Designing a minibinder against a gamma-glutamylcyclotransferase AIG2-like domain-containing protein

Target sequence: MQTVFVYGTLRAGEVNDIREAAARNEIAEPNLLGTATVRGHLFDFGAYPGLVADEQGVDVIGDVYEIDDELVAVLDEIEAVFPGVEGRFLAREVMVKVDDNVVNCRFYPVTPHAAKGLPEIKSGDWVQYRTTR

Starting binder sequence: QYSEEEKELILRVQDLIDRNIERLRTEEDLRRLLRENGVENPEIIRRLTKMWKNMRRILEAEERRRRR

The two are predicted to dock like this:
Amino acid sequence: MQTVFVYGTLRAGEVNDIREAAARNEIAEPNLLGTATVRGHLFDFGAYPGLVADEQGVDVIGDVYEIDDELVAVLDEIEAVFPGVEGRFLAREVMVKVDDNVVNCRFYPVTPHAAKGLPEIKSGDWVQYRTTR
Amino acid sequence: QYSEEEKELILRVQDLIDRNIERLRTEEDLRRLLRENGVENPEIIRRLTKMWKNMRRILEAEERRRRR
């Protein structure tokens, strides 16, 4: 079991909902622990967002799931993460607070270079931004 | 592990897929792009194909939402 923070298309009800990704791959259903925030800057890549992690940014809202280890490989492939290659998305870890618990989560930030010149989602909330634009 | 040459190829081809995603409509379109750029490593092909499939699914879902 591992814990993941998802802030974009993998969120509940979004086009790439992590629960649907697990079902498509015949992997155990993810367990939603709650919502949390990660400090940073959220950018609009068109059909999906990208988070540049930064303690001096805003609270970026996401869902926290406990997932089967098998799903980690699927998520890395969804985010096009290649081991040892620093492309558009990275695989990293961050401590987040869910209710009264601090949890170490895998998440997929983007590089600052990839986000350069793109519109910022100042609210830090992809779901609200997508539904109101 | 990817060689330095393979890492550079991955970065270049990821960018090409991003820039051309709207015209890469079929798996054959993608495979032609990969062949033209000398992508031969089966694991790299597999990962880039999954990247393309996910991008297509997201793009097509967004296109459906924008049609009224």
């Amino acid at each position: 079991m591992q814990t993941v923070f998802v802030y974009g298309t993998l969120r509940a009800g979004e086009v790439n909902d992590i629960r649907e990704a697990a079902a498509r791959n015949e992997i155990a259903e993810p367990n939603l622990l709650g919502t949390a925030t990660v400090r940073g800057h959220l950018f609009d890549f068109g059909a999906y967002p990208g988070l540049v992690a930064d303690e001096q940014g805003v609270d970026v809202i996401g869902d926290v799931y406990e997932i089967d280890d098998e799903l980690v490989a699927v998520l890395d492939e969804i985010e096009a993460v290649f081991p040892g290659v620093e492309g558009r998305f990275l695989a990293r870890e961050v401590m987040v607070k869910v209710d009264d618990n601090v949890v170490n989560c895998r998440f997929y930030p983007v590089t600052p270079h990839a986000a350069k010149g793109l519109p910022e989602i100042k609210s830090g909330d992809w779901v609200q931004y997508r539904t109101t634009r | 592990q990817y060689s330095e040459e393979e890492k550079e190829l991955i970065l270049r081809v990821q960018d090409l897929i991003d820039r051309n995603i709207e015209r890469l409509r079929t798996e054959e379109d993608l495979r032609r792009l990969l062949r033209e750029n000398g992508v031969e490593n089966p694991e790299i092909i597999r990962r880039l194909t999954k990247m393309w499939k996910n991008m297509r699914r997201i793009l097509e879902a967004e296109e459906r939402r924008r049609r009224r």

All structures here were computed rather than measured, so every effect on binding is a prediction.

Candidate 1 carried E5R and Q14I in the binder's first helix. Glu5 had no steady target contact, while Gln14 hydrogen-bonded to the backbone of target Ala80 and lay against target Phe82. The predicted verdict was neutral for binding, and the starting design remained the incumbent, the best so far. Arg5 made no lasting contact, and Ile14 kept Phe82 but lost the hydrogen bond, suggesting that this bond was dispensable.

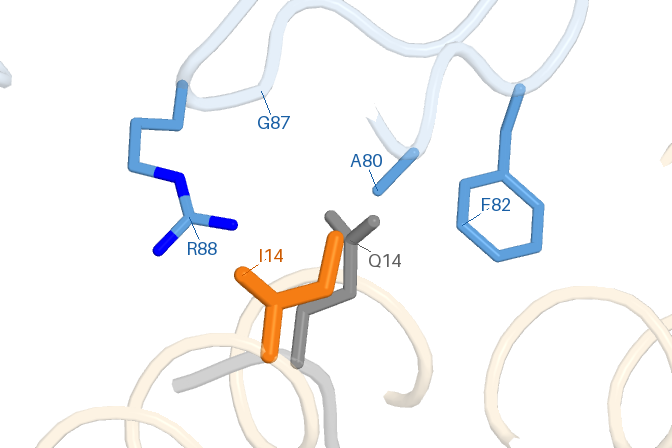
Q14I near target Ala80 and Phe82, with the old side chain gray, the new one orange and target residues blue. In every panel, a dashed line is a polar contact in that particular model; the text goes by what most predictions agree on, which may be fewer bonds.

Candidate 2 combined Y2F and E62N. Binder Tyr2, in the opening loop, rested on target Phe82, and Glu62, in the third helix, formed a salt bridge with target Arg133. Once these were introduced, the binder was predicted to be neither tighter nor weaker, and the incumbent stayed. Phe2 preserved the aromatic contact. Asn62 only grazed the target, but new contacts from binder Arg57 and Arg65 may have offset the lost bridge.

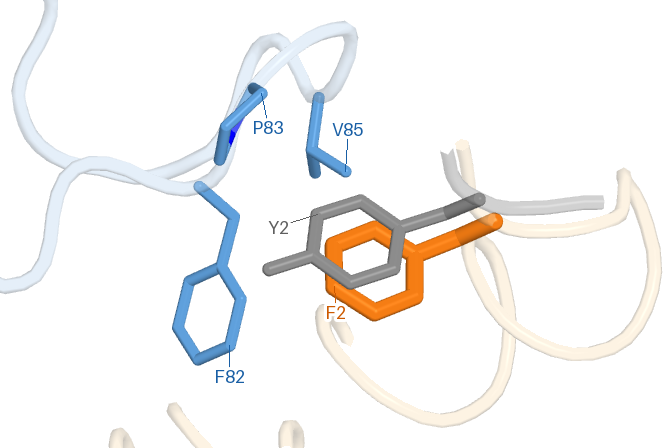
Y2F beside target Phe82, Pro83 and Val85.

Candidate 3 carried D18S, R47L, E62Q and R66Y. Binder Asp18 and Glu62 paired with target Arg88 and Arg133, respectively, and binder Arg66 sat near the like-charged Arg133. Binder Arg47, in the third helix, hydrogen-bonded to the target's Val81 backbone and touched Phe82 and Pro83. Together the mutations lowered predicted affinity and were dropped. No reliable pose emerged; stripping away so many polar anchors was a plausible cause.

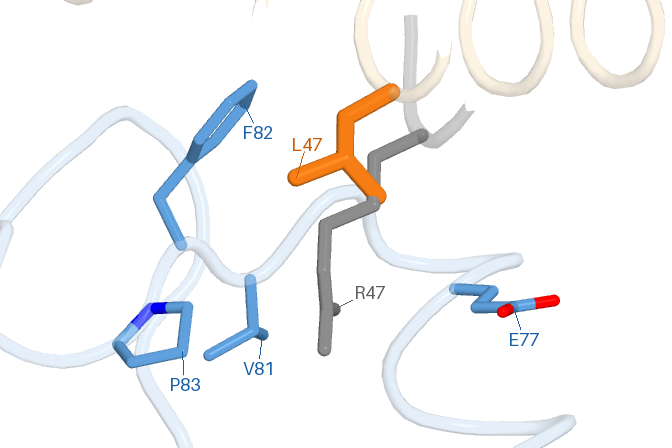
R47L with target Glu77, Val81, Phe82 and Pro83.

Candidate 4 carried Y2R, L11F, R57Y and R66Y. Binder Tyr2 and Leu11 touched target Phe82 and Val85, respectively, while binder Arg57 and Arg66 faced target arginines 24 and 133. Under these mutations, predicted affinity hardly moved, and the incumbent stood. Arg2 paired with target Glu86, Phe11 reached target Arg88, His113 and Ala114, and Tyr57 hydrogen-bonded to target Arg24. Binder Arg46, however, lost its bridge to target Glu77, among other losses, so the rearrangement apparently traded contacts evenly.

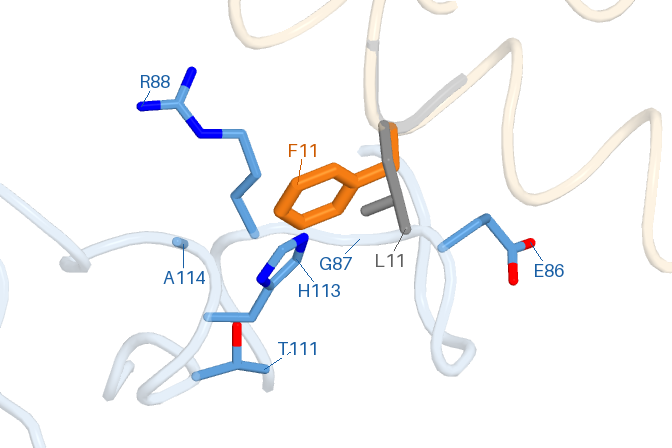
L11F near target Arg88, His113 and Ala114, with the old binder laid onto the new pose.

Candidate 5 made one mutation, D18E, where the binder's first helix formed a salt bridge with target Arg88. It pushed predicted binding upward, and this candidate became the incumbent. Glu18 kept the bridge and also lay against Arg88. Its extra methylene probably let the same charge reach its partner more comfortably. Elsewhere, binder Arg57 gained contact with target Val15, and binder Arg66 no longer crowded target Arg133.

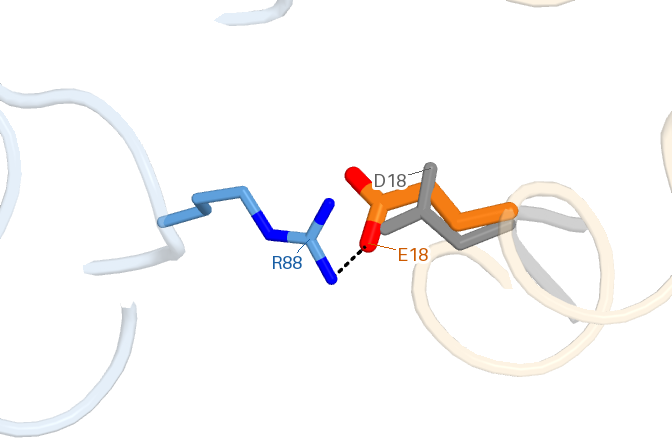
D18E opposite target Arg88.

Candidate 6 combined R57D and E62W in the third helix. Binder Arg57 touched target Val15 and hydrogen-bonded to Asn16, despite the nearby positive Arg24; binder Glu62 bridged to target Arg133. The predicted verdict was destabilizing for binding, and both were discarded. Trp62 found target Ala47, Trp126 and Arg130, but Asp57 held no steady contact. Removing a repulsion perhaps did not repay the loss of a long side chain's other interactions.

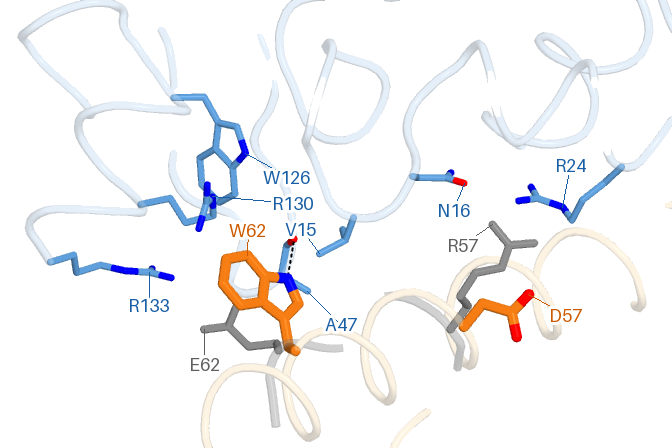
E62W and R57D with target Val15, Asn16, Arg24, Ala47, Trp126, Arg130 and Arg133.

Candidate 7 carried Y2V and L48D. Binder Tyr2 and the third helix's Leu48 both leaned on target Phe82. With these in place, the binder was predicted to be far weaker, and the incumbent held. The pose was too uncertain to interpret. Since position 2 had tolerated even arginine, the likelier culprit was Asp48, a charge placed against a hydrophobic ring.

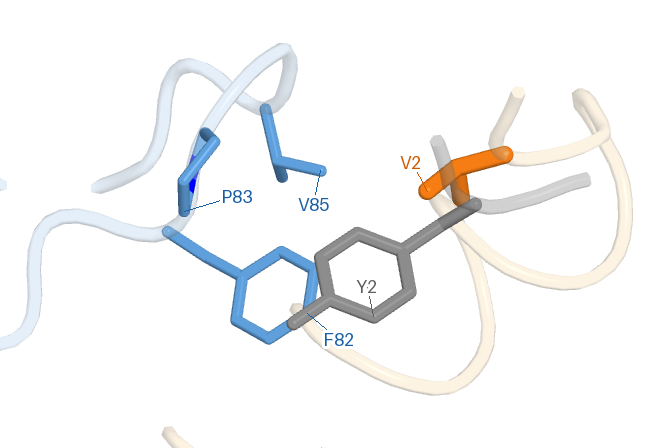
Y2V beside target Phe82, Pro83 and Val85.

Candidate 8 changed the third helix with K50R, M51R, N54V and E62Q. Binder Lys50 paired with target Glu77, Met51 touched target Ala80, Asn54 touched target Ile78, and Glu62 paired with target Arg133. The set raised predicted affinity and was carried forward. Arg50 kept its bridge while adding target Val74 and a hydrogen bond to target Asn25. Arg51 retained Ala80 and hydrogen-bonded to the Ile78 backbone, Val54 offered Ile78 a nonpolar partner, and Gln62 gave up its bridge. Binder Glu18 also gained a hydrogen bond to target Tyr48. Arginine's reach and hydrogen-bond donors may have helped, though no mutation was isolated.

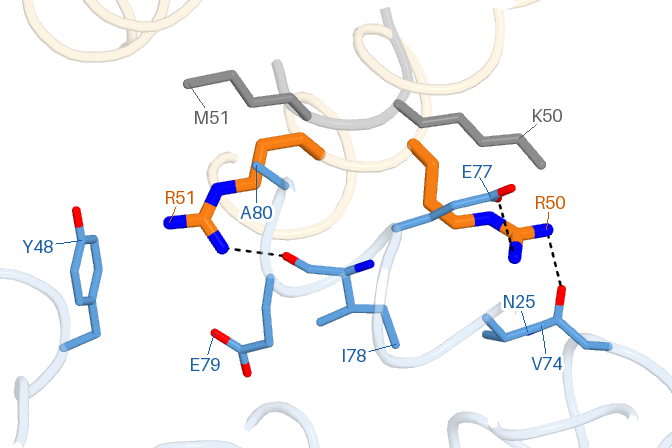
K50R and M51R with target Asn25, Val74, Glu77, Ile78 and Ala80.

Candidate 9 carried Q1I, I10L, L11H and R46K. Binder Gln1 brushed target Pro83, Ile10 and Leu11 covered target Val85, with Ile10 also on Phe82, and binder Arg46 bridged to target Glu77. Under these mutations, predicted affinity fell sharply, and the incumbent stayed. No dependable pose was found. Reshaping the hydrophobic face of the first helix and adding a polar histidine may have spoiled its fit.

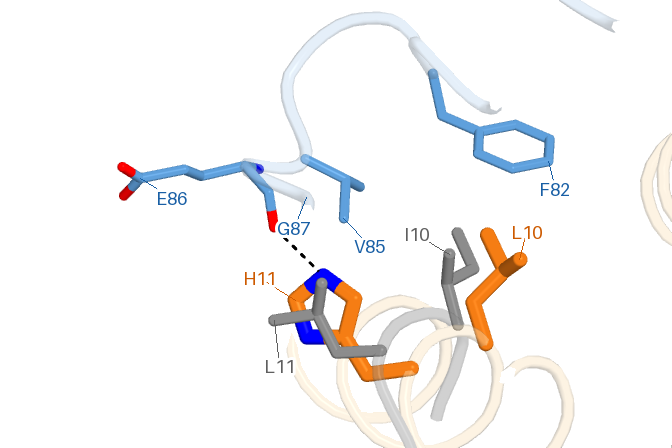
L11H and I10L near target Phe82 and Val85.

Candidate 10 combined N20R and R65E. Binder Asn20, in the first helix, had no lasting target contact, and Arg65, in the third, sat near target Arg130. The pair pushed predicted binding upward, giving a new incumbent. Arg20 stayed off the target, while Glu65 formed a salt bridge with Arg130. Turning repulsion into attraction was the likely explanation, although N20R was not tested separately.

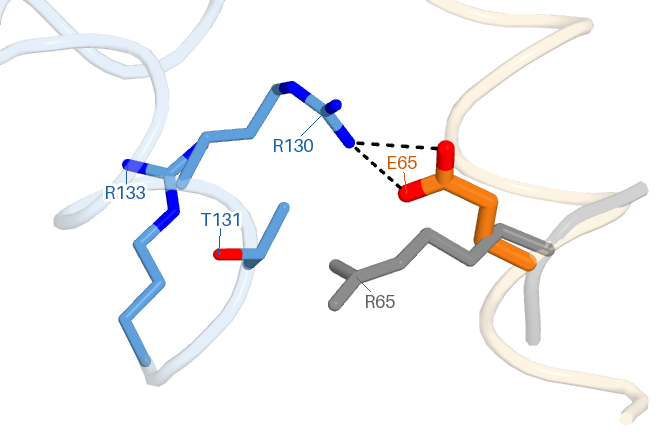
R65E facing target Arg130 and Arg133.

Candidate 11 carried Q14L and V39A. Binder Gln14 still hydrogen-bonded to the target's Ala80 backbone and touched Phe82, while Val39, in a binder loop, had no steady target contact. The predicted verdict was stabilizing for binding, and both joined the incumbent. Leu14 nestled against Ala80 and Phe82, and Ala39 remained off the interface. Isoleucine had reached only Phe82 in candidate 1, so leucine's shape may have mattered beyond its hydrophobicity, though V39A could have contributed.

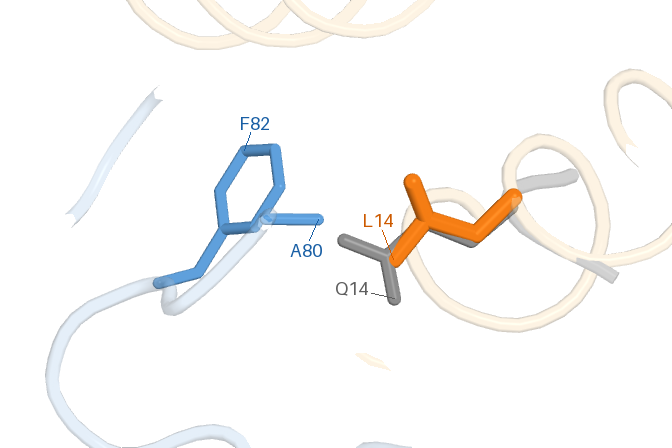
Q14L against target Ala80 and Phe82.

Candidate 12 carried Y2F, L14F, I44N and R51Y. Binder Tyr2, Leu14 and, marginally, the third helix's Ile44 touched target Phe82. Leu14 and Arg51 met target Ala80, and Arg51 hydrogen-bonded to the target's Ile78 backbone. Once mutated, the binder was predicted to be much weaker, and the set was dropped. The new residues kept similar packing partners, but the hydrogen bond vanished, as did contacts from binder Ile10 to target Val85 and binder Met55 to target Tyr48. Bulky rings may have crowded Ala80, or Asn44 may have been too polar beside Phe82.

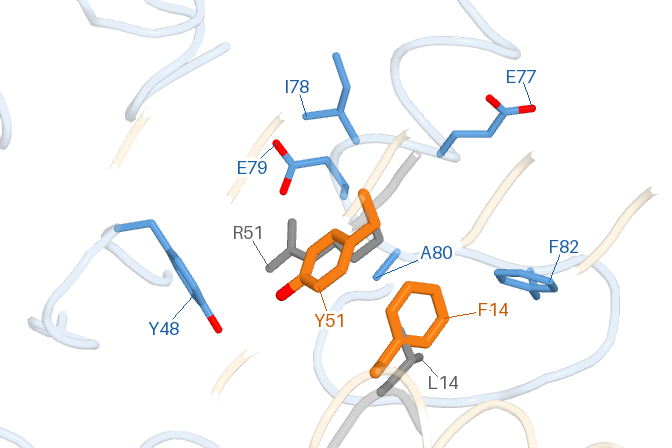
R51Y and L14F around target Ile78, Ala80 and Phe82.

Candidate 13 introduced R25P in a binder loop, where Arg25 had no steady target contact. This greatly lowered predicted affinity, left no trustworthy pose and was not kept. Contacts did not explain the result. Proline restricts the backbone and may have distorted the loop that helped position the helices.

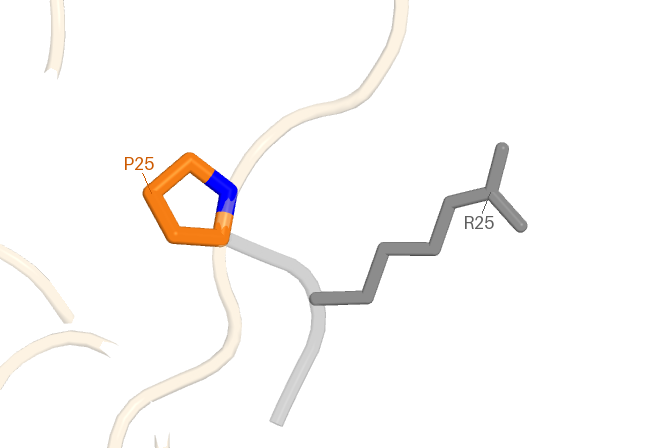
R25P with the variant laid onto the earlier design's pose and no target residue close enough to draw.

Candidate 14 combined K53E and A61E in the third helix. Binder Lys53 had no lasting target contact, and Ala61 touched target Val15. Under these mutations, predicted affinity stayed about level, and the incumbent remained. Glu61 still met Val15, but neither glutamate found a charged target partner, which probably left little to gain. Binder Arg50 lost its bond to target Asn25, while binder Tyr2 gained target Val85.

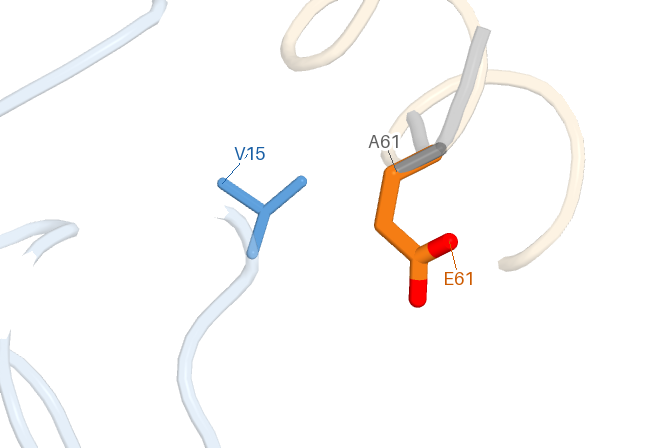
A61E beside target Val15.

Candidate 15 introduced L16E in the first helix, where binder Leu16 had no steady target contact. It pushed predicted binding essentially nowhere and was not retained. Glu16 made no contact either, suggesting a tolerant position outside the interface.

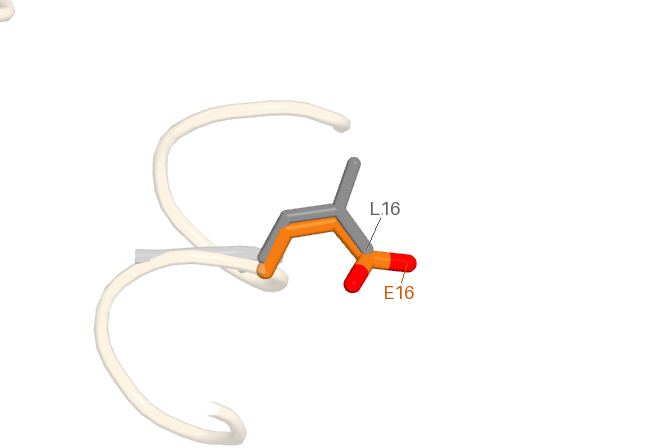
L16E, with no target residue close enough to draw.

Candidate 16 carried Q1L, E18I, E43S and R47Y. Binder Gln1 skimmed target Pro83, and Glu43 had no steady partner. Binder Glu18 engaged target Tyr48 and Arg88, while Arg47 engaged target Glu77, Phe82 and the Val81 backbone. The predicted verdict was strongly destabilizing for binding, and the incumbent stayed. No credible pose remained. As in candidate 3, positions 18 and 47 had both lost their charges, suggesting that at least one was important.

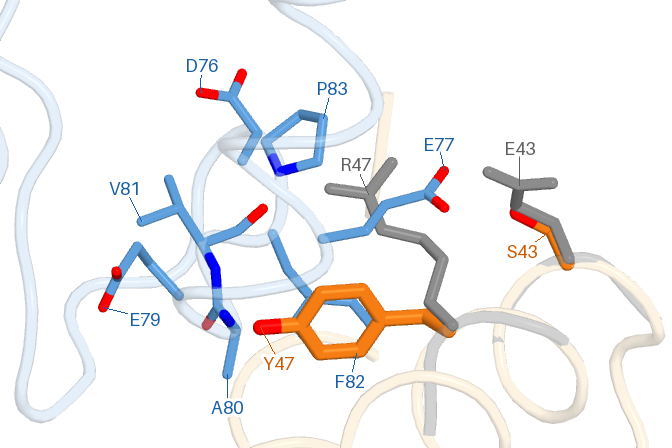
R47Y and E43S near target Glu77, Val81 and Phe82, with the variant laid onto the earlier design's pose.

Candidate 17 carried K7Y, R51I, V54D and A61W. Binder Lys7 and Arg51 hydrogen-bonded to the target backbone at Gly84 and Ile78, respectively; Val54 touched target Ile78, and Ala61 touched target Val15. With these introduced, the binder was predicted to be far weaker, and they were rejected. The pose was unresolved, but lost hydrogen bonds, a charge against Ile78 and a bulky tryptophan were all possible causes.

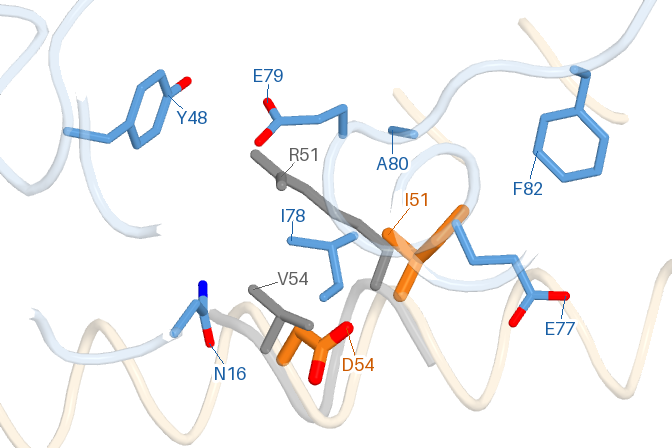
R51I and V54D near target Ile78 and Ala80.

The best design overall was candidate 11, predicted to bind far better than the start, with a confidently modelled interface. It carried Q14L, D18E, N20R, V39A, K50R, M51R, N54V, E62Q and R65E.

Final binder sequence: QYSEEEKELILRVLDLIERRIERLRTEEDLRRLLRENGAENPEIIRRLTRRWKVMRRILEAQERERRR

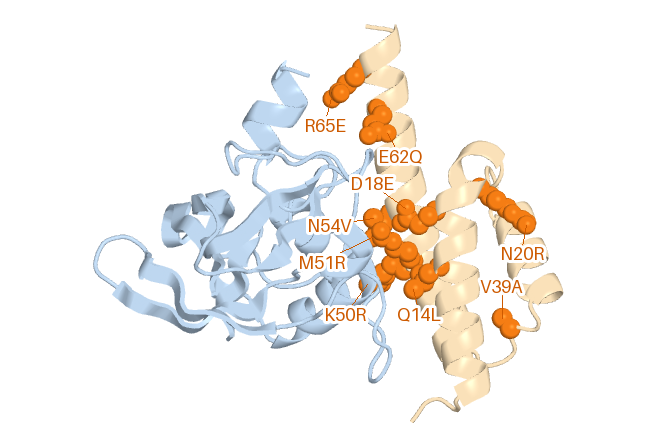
The final complex, with the target pale blue, the binder pale orange and side chains that differ from the start as orange spheres.

The predictions favored a nonpolar surface against the target's Ala80, Phe82 and Val85, supplied by binder Tyr2, Ile10, Leu11, Leu14 and Leu48, with Val54 against target Ile78 and Ile58 against target Val15 and Ala47. Around this they favored complementary charges: glutamate at binder position 18 for target Arg88, glutamate at 65 for target Arg130, and arginines at 46, 47 and 50 for target Glu77. Long hydrogen-bond donors at binder positions 7, 47, 51 and 57 appeared to suit the target's exposed backbone and Asn16, whereas the salt bridge at 62 seemed expendable.

The predictions disfavored proline at binder position 25 and, less certainly because those mutations came in groups, aspartate at 48, 54 or 57, aromatic rings at 14 and 51 together, and removing the charges at both 18 and 47.